The target was DNA-directed RNA polymerase sigma-70 factor from Actinomycetes, possibly a single domain of it.

Target sequence: MVSVTGEAADAELIAAVGQNEDAFALLYDRHAAQLYRYAYPRVGREAAEDVVADTFLAAFRSIDRYDTTRPDARAWLFGIATNVLARHRRTERARYRALAKSSGSEQVELEFAELVDSHVSAVAASRTLAKSLARLAARDRDVLLLVAWAELTYEQVSQTLNIPVGTVRSRLNRARRKMREMLKSNDVEVSL

Starting minibinder sequence: SVSMDVFNNPYYFALLFMLEDAMLLLYLLEDPDSTEEDKETIKEIKKEIKILKELMEEEIKKYQ

In silico complex, binder last:
């Protein structure tokens, strides 16, 4: 971890917004990259830039409502990002469908064939994963990707989406079951 | 802080896509009731994730 902004907790930075003109910029610098890594595979490069920008705009507008007893703002920021992503549902589904047909990942495969050849398991599943993501209900996909890609705990996802943790578990179970079925029936492109 | 310029690097994005697919696949397969075949695949995926994370860290260092 590179810490250019010192050791202040997120809550301390947030509390300082309005009194220290650099505080919000430091919050952005700390979290923008990880939010971008979450958004980019979902909506593509251009839309992900918009998602990150809109996330921080919404965070700034609601900053007085942040619970400063929570030192880590990741759940809050990823929650805002997931709400922003809801405005991009069509773009997200189109991207997964394109990736499922290999057109979305073709440039990567052609430019970096040696990398692709050396990481066989993930590459072999890539099209089926994209197809499976496209078929999930949006609410189930959001919970799955907050856990798998944003690496939030179930409790953090519960806070992020304002749903009971039992609902988080049931949505995850449903998403996992559906995607595992798709992986099984499409095992490593069995040519028939 | 990490420069946002790394997100203009197509090699970094190739690593990112592979890492995120691997992390999702791992989450889907890792289960107390995993079959022996799944356990071997899980072991391979964990190895791939470790390598991809190391390569991404090396790539990020070029922008510091």
């Amino acid at each position: 971890m590179v810490s250019v902004t010192g050791e202040a907790a997120d809550a301390e930075l947030i509390a300082a917004v309005g009194q220290n003109e650099d505080a919000f910029a430091l919050l952005y610098d700390r979290h923008a990259a990880q939010l971008y890594r979450y958004a980019y595979p979902r909506v593509g490069r251009e839309a992900a830039e918009d998602v990150v920008a809109d996330t921080f705009l919404a965070a700034f507008r609601s900053i007085d409502r942040y619970d400063t007893t929570r030192p880590d703002a990741r759940a809050w920021l990823f929650g805002i990002a997931t709400n922003v992503l809801a405005r991009h549902r069509r773009t997200e589904r189109a991207r997964y469908r394109a990736l499922a047909k290999s057109s979305g990942s073709e440039q990567v495969e052609l430019e970096f064939a040696e990398l692709v050849d050396s990481h066989v398991s993930a590459v072999a599943a890539s099209r089926t994963l994209a197809k499976s993501l496209a078929r999930l209900a949006a609410r189930d996909r959001d919970v799955l990707l907050l856990v798998a890609w944003a690496e939030l705990t179930y409790e953090q996802v519960s806070q992020t989406l304002n749903i009971p943790v039992g609902t988080v578990r049931s949505r995850l179970n449903r998403a996992r079951r559906k995607m595992r079925e798709m992986l099984k029936s499409n095992d490593v492109e069995v040519s028939l | 802080s990490v420069s946002m310029d790394v997100f203009n690097n197509p090699y970094y994005f190739a690593l990112l896509f592979m890492l995120e697919d691997a992390m999702l696949l791992l989450y889907l397969l890792e289960d107390p009731d995993s079959t022996e075949e799944d356990k071997e695949t899980i072991k391979e995926i964990k190895k791939e994730i470790k390598i991809l994370k190391e390569l991404m860290e090396e790539e990020i260092k070029k922008y510091q």

All structures and outcomes described here were predicted by computation, and none was measured in an experiment.

## Candidate 1: p.Asp31Leu

Asp31, in a binder loop, only grazed target Arg176 and Arg180. Grafting p.Asp31Leu onto the starting design left its predicted grip essentially unchanged. Leucine rested against both arginines, while binder Met4 and Met18 gained contacts with target Tyr36 and Val116, respectively. The added packing may have merely offset the loss of a negative charge near the arginines. The change was not kept.

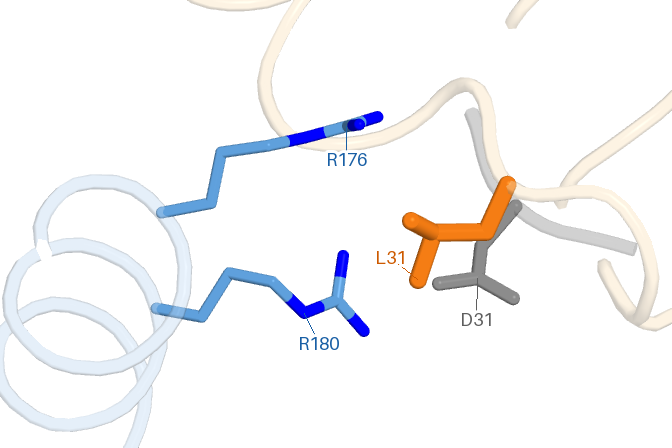
The p.Asp31Leu change beside target Arg176 and Arg180, with the old side chain gray, the new one orange and target residues blue. These views use one predicted model apiece and draw its polar contacts as dashes; some don't hold up in repeat predictions, and the text doesn't count them.

## Candidate 2: p.Leu25Gly

Leu25, in binder helix 2, lay against target Ala125. After p.Leu25Gly, the binder was predicted to hold the target far more loosely than the starting design did. Glycine made no lasting contact, and binder Tyr27 lost its hydrogen bond to target Tyr154, although binder Met18 reached target Val116. Removing the side chain probably left this end of the helix poorly supported and more flexible. Leu25 stayed.

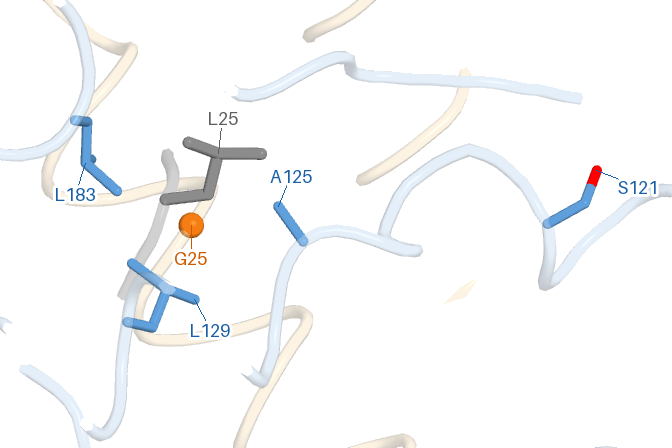
The p.Leu25Gly change with target Ser121, Ala125, Leu129 and Leu183.

## Candidate 3: p.Phe7Met

Phe7, in binder helix 1, contacted target Ala33 and Tyr36. Following p.Phe7Met, the modelled complex was about as stable as before. Methionine met the same residues, suggesting that a flexible hydrophobic chain could cover this patch as well as an aromatic ring. The starting design remained the best design so far.

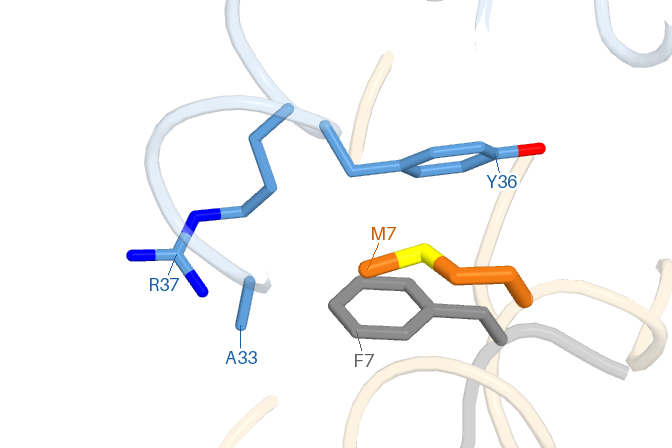
The p.Phe7Met change near target Ala33, Tyr36 and Arg37.

## Candidate 4: p.Phe17Gln

Phe17, in binder helix 2, made only glancing contact with target Arg95. Introducing p.Phe17Gln improved the design's predicted grip on the target. Glutamine formed a hydrogen bond to Arg95, and binder Met4 settled against target Tyr36. An amide oxygen can accept a hydrogen bond from arginine, which probably suited this polar spot better than a loosely placed ring. The change was carried forward, making this the best design so far.

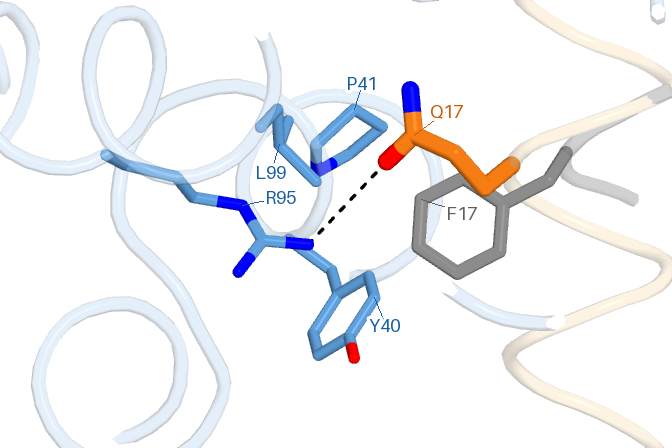
The p.Phe17Gln change with target Tyr40, Pro41, Arg95 and Leu99.

## Candidate 5: p.Ala22Ile

Ala22, in binder helix 2, lightly brushed target Ala122. After p.Ala22Ile, the binder's computed hold was much weaker than that of the best design so far. Isoleucine pressed against target Ser126 and Leu129, and the binder sat differently on the target. The larger, branched side chain probably could not fit the original arrangement, so its new contacts came at the cost of displacing the helix. Ala22 was retained.

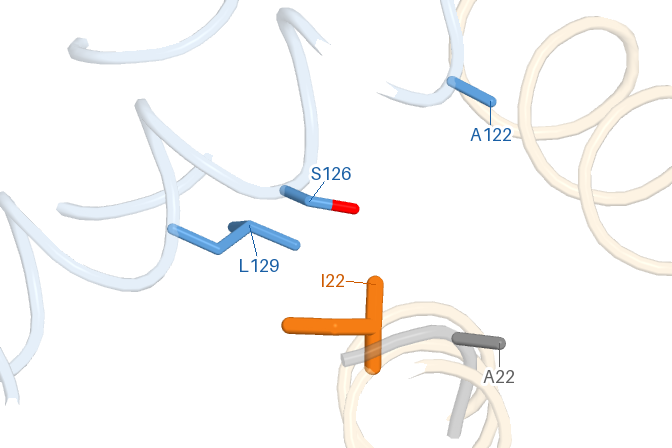
The p.Ala22Ile change beside target Ala122, Ser126 and Leu129.

## Candidate 6: p.Glu20Asp

Glu20, in binder helix 2, lay against target Pro41 and Trp149, with a backbone hydrogen bond to the latter. Following p.Glu20Asp, the complex was predicted to be about equally stable. Aspartate preserved those interactions and added a salt bridge to target Arg37. Elsewhere, binder Lys53 paired with target Glu151, and binder Phe13 reached target Arg45. The salt bridges may have repaid little more than the cost of taking their charges out of water. The change was set aside.

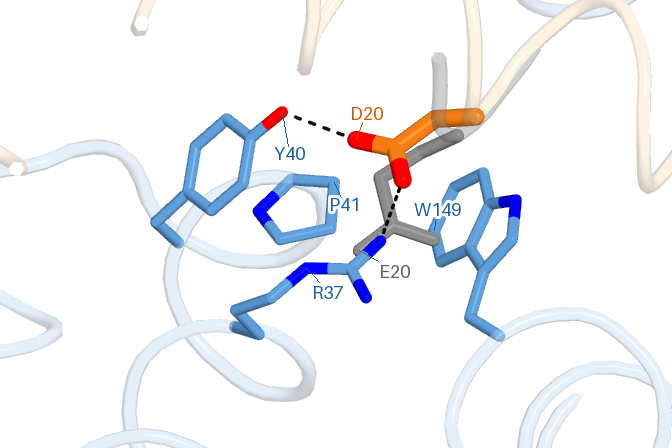
The p.Glu20Asp change with target Arg37, Tyr40, Pro41 and Trp149.

## Candidate 7: p.Glu48Ser

Glu48, in binder helix 3, touched target Phe112 and Ser121 and hydrogen-bonded to the backbone of target Ala122. Grafting p.Glu48Ser onto the best design so far made little difference to its predicted grip. Serine retained only the Phe112 contact, suggesting that the longer side chain's other interactions contributed little overall. Glu48 stayed.

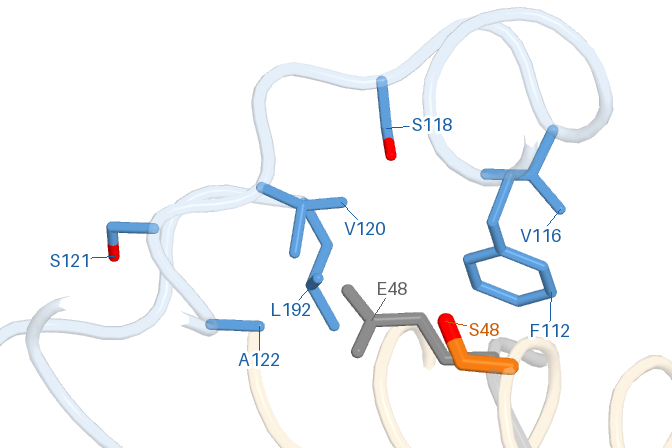
The p.Glu48Ser change among target residues including Phe112, Ser121 and Ala122.

## Candidate 8: p.Gln17Val

Gln17, in binder helix 2, was hydrogen-bonded to target Arg95. After p.Gln17Val, the binder was expected to hold on about as tightly as the best design so far. Valine lost that bond and only skimmed target Tyr40. The hydrogen bond alone therefore seemed insufficient to explain the earlier gain, and removing the bulky phenylalanine may have mattered as much or more. Gln17 was kept.

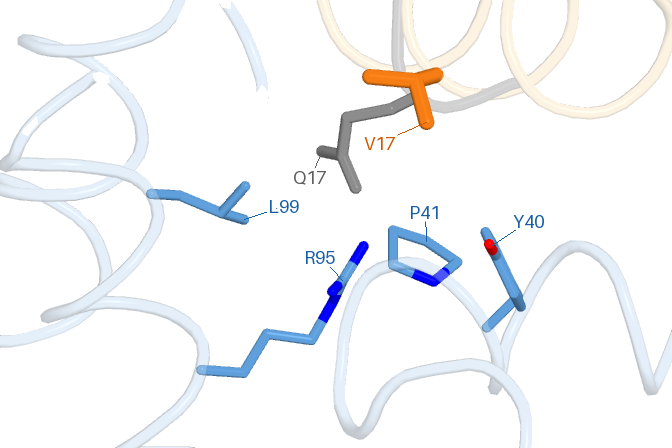
The p.Gln17Val change near target Tyr40, Pro41, Arg95 and Leu99.

## Candidate 9: p.Glu44Asp

Glu44, in binder helix 3, scarcely reached target Ser118. Following p.Glu44Asp, the computed stability of the complex was much the same. Aspartate made faint contact with target Ser118 and Val120. Shortening a peripheral side chain while preserving its charge probably disturbed little. The change was not adopted.

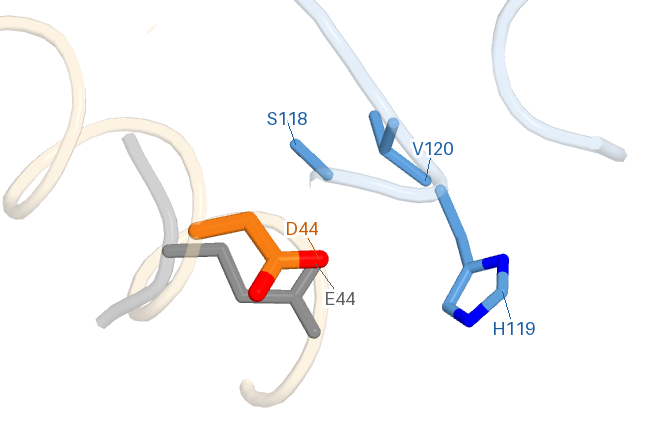
The p.Glu44Asp change beside target Ser118, His119 and Val120.

## Candidate 10: p.Asp21Leu

Asp21, in binder helix 2, hydrogen-bonded to target Ser126 and nestled against both it and Leu129. Placing p.Asp21Leu in the best design so far greatly loosened its predicted grip. The binder could not be positioned reliably on the target, so no new contacts could explain the result. Plausibly, the site needed a short polar side chain, whereas leucine added bulk and could not replace the hydrogen bond. Asp21 stayed.

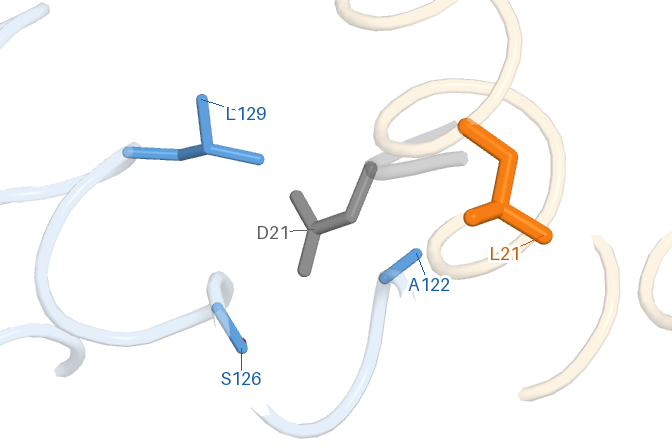
The p.Asp21Leu variant overlaid on the earlier design's pose, with target Ala122, Ser126 and Leu129.

## Candidate 11: p.Leu24Phe

Leu24, in binder helix 2, sat among target Leu129, Leu133, Leu144 and Trp149. After p.Leu24Phe, the modelled binder held on far more loosely than the best design so far. Phenylalanine kept those neighbors and also reached target Leu145, Ala148 and Met179, while binder Phe13 met target Arg45. However, binder Tyr27 lost its hydrogen bond to target Tyr154, as it had with p.Leu25Gly. The ring probably overfilled the hydrophobic pocket and disturbed the tyrosine a turn away. Leu24 was retained.

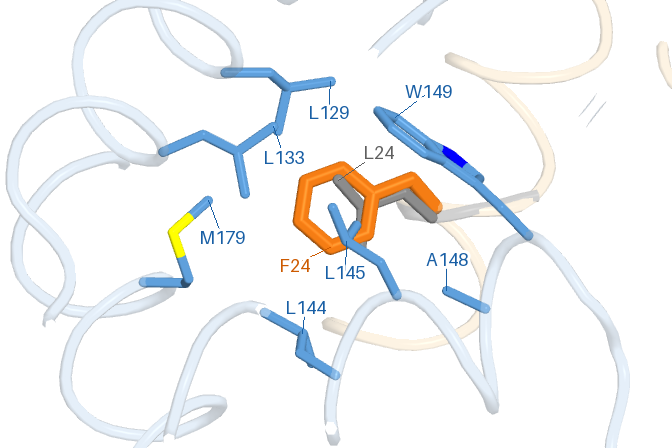
The p.Leu24Phe change among target residues including Leu129, Leu133, Leu144 and Trp149.

## Candidate 12: p.Leu16Phe

Leu16, in binder helix 2, leaned on target Arg37 and Tyr40. Following p.Leu16Phe, the predicted complex was similarly stable. The ring extended those contacts to target Pro41, and binder Glu37, Asp38 and Ile45 met target Ser191, Leu192 and Ser121, respectively. This surface apparently had room for a larger hydrophobic group without rewarding it. The change was not carried forward.

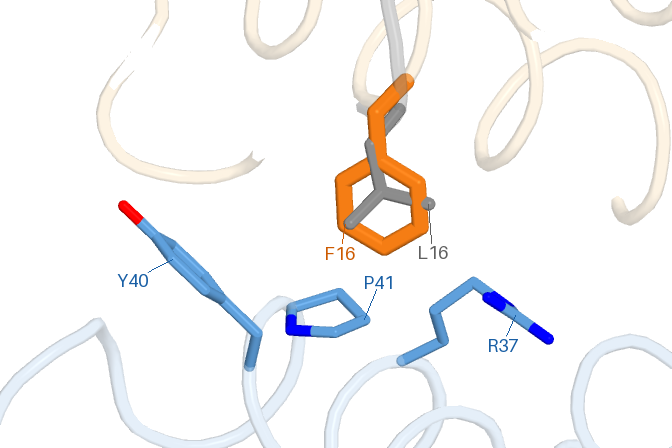
The p.Leu16Phe change with target Arg37, Tyr40 and Pro41.

## Candidate 13: p.Met23Gly

Met23, in binder helix 2, rested against target Glu151. Grafting p.Met23Gly onto the best design so far left its computed grip about the same. Glycine had no persistent contact, while binder Phe13 picked up target Tyr36 and Arg45. Methionine against a charged residue had probably added little. The tolerance of glycine here also suggested that helix flexibility alone did not explain the loss at position 25. Met23 stayed.

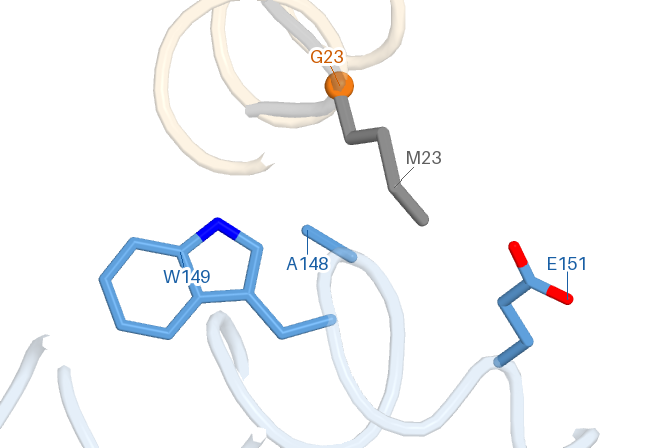
The p.Met23Gly change near target Ala148, Trp149 and Glu151.

## Candidate 14: p.Met23Asp

This candidate also replaced binder Met23, the neighbor of target Glu151. After p.Met23Asp, the binder was predicted to hold on roughly as tightly as the best design so far. Aspartate brought a like charge close to Glu151. Meanwhile, binder Tyr12 hydrogen-bonded to target Arg37, and binder Phe13 and Ile45 reached target Arg45 and Ser121, respectively. Water may have screened the repulsion, or the other contacts may have balanced it. The change was not kept.

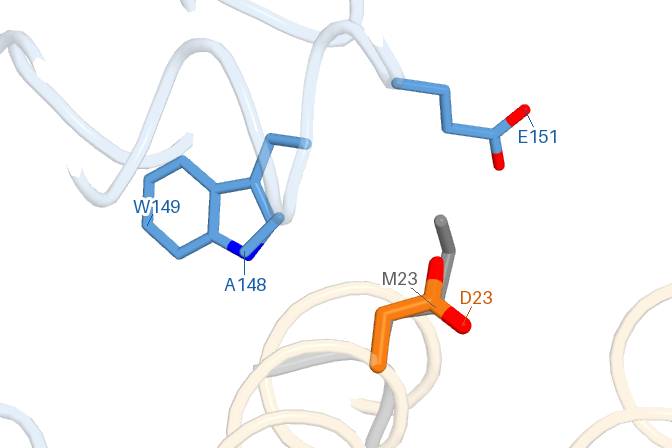
The p.Met23Asp change beside target Ala148, Trp149 and Glu151.

## Candidate 15: p.Leu25Arg

In the best design so far, Leu25 of binder helix 2 made only light contact with target Ser121, Ala122, Ala125, Leu129 and Leu183. Following p.Leu25Arg, the modelled complex was about equally stable. Arginine lay along target Leu129 and Leu192. Its long hydrocarbon stem could probably stand in for leucine as glycine could not, suggesting that side-chain bulk mattered more here than charge. Leu25 was retained.

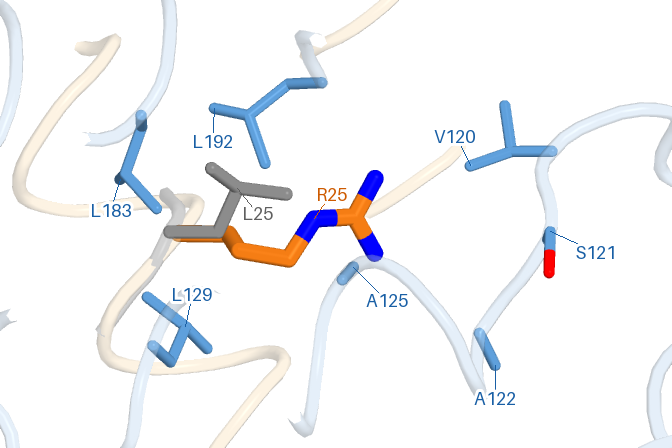
The p.Leu25Arg change among target residues including Ala125, Leu129 and Leu192.

## Candidate 16: p.Phe13Leu

Phe13, in binder helix 2, contacted target Tyr40. Adding p.Phe13Leu to the best design so far strengthened its predicted grip. Leucine touched both Tyr40 and target Arg45, while binder Gln17 reached target Pro41 and binder Ile45 met target Ser121. The smaller side chain may have let the helix seat more comfortably. The Arg45 and Ser121 contacts had appeared in other candidates without a gain, so they were unlikely to be the whole explanation. The change was carried forward alongside p.Phe17Gln.

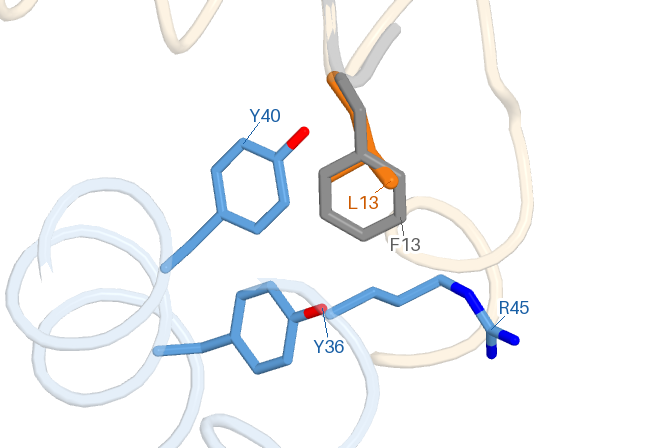
The p.Phe13Leu change with target Tyr36, Tyr40 and Arg45.

## Candidate 17: p.Glu20Met

Glu20, in binder helix 2, still touched target Pro41 and Trp149 and made its backbone hydrogen bond to Trp149. After p.Glu20Met, the binder's expected hold roughly matched that of the best design so far. Methionine preserved all these interactions, as aspartate had. Packing and the backbone bond thus seemed to matter more than a negative charge. Glu20 stayed.

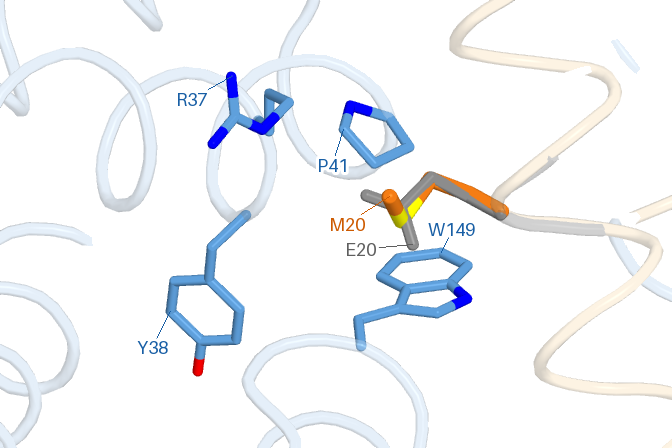
The p.Glu20Met change near target Arg37, Tyr38, Pro41 and Trp149.

## The resulting design

The best design overall was candidate 16, which combined p.Phe13Leu and p.Phe17Gln. It was predicted to bind far better than the starting design, and its interface was modelled with confidence.

Final sequence: SVSMDVFNNPYYLALLQMLEDAMLLLYLLEDPDSTEEDKETIKEIKKEIKILKELMEEEIKKYQ

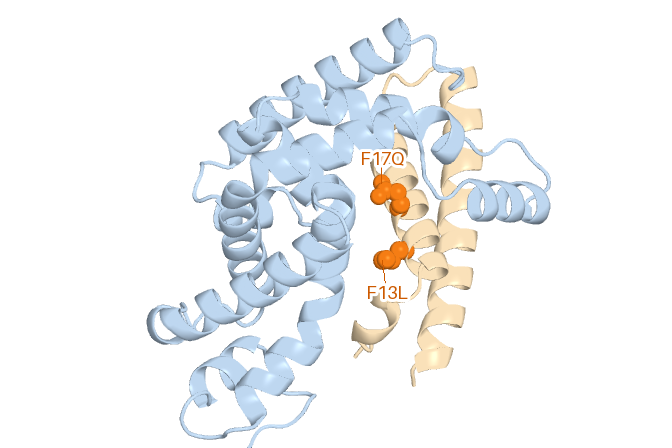
The whole final complex, with the target pale blue, the binder pale orange and the side chains from p.Phe13Leu and p.Phe17Gln as orange spheres.

## What the predictions favored

Binder helix 2 carried the core of the interface, and its most sensitive positions clustered around target Ser126 and Leu129. The predictions favored a short hydrogen-bonding aspartate at binder position 21, a small alanine at 22, a leucine sized to the hydrophobic pocket at 24, and a substantial side chain such as leucine or arginine at 25. Binder Tyr27 and Leu28 continued this face toward target Arg176. Neither was varied, but loss of the bond from Tyr27 to target Tyr154 accompanied large predicted losses.

Near target Tyr40 and Arg95, the predictions preferred smaller residues to phenylalanine: leucine at binder position 13, and glutamine or valine at 17. Binder positions 7, 16, 20, 23, 31, 44 and 48 tolerated the replacements tried without benefiting, even when contacts were added. The changes to avoid, by these predictions, were added bulk at 22 or 24, a hydrophobic replacement such as leucine at 21, and removal of the side chain at 25.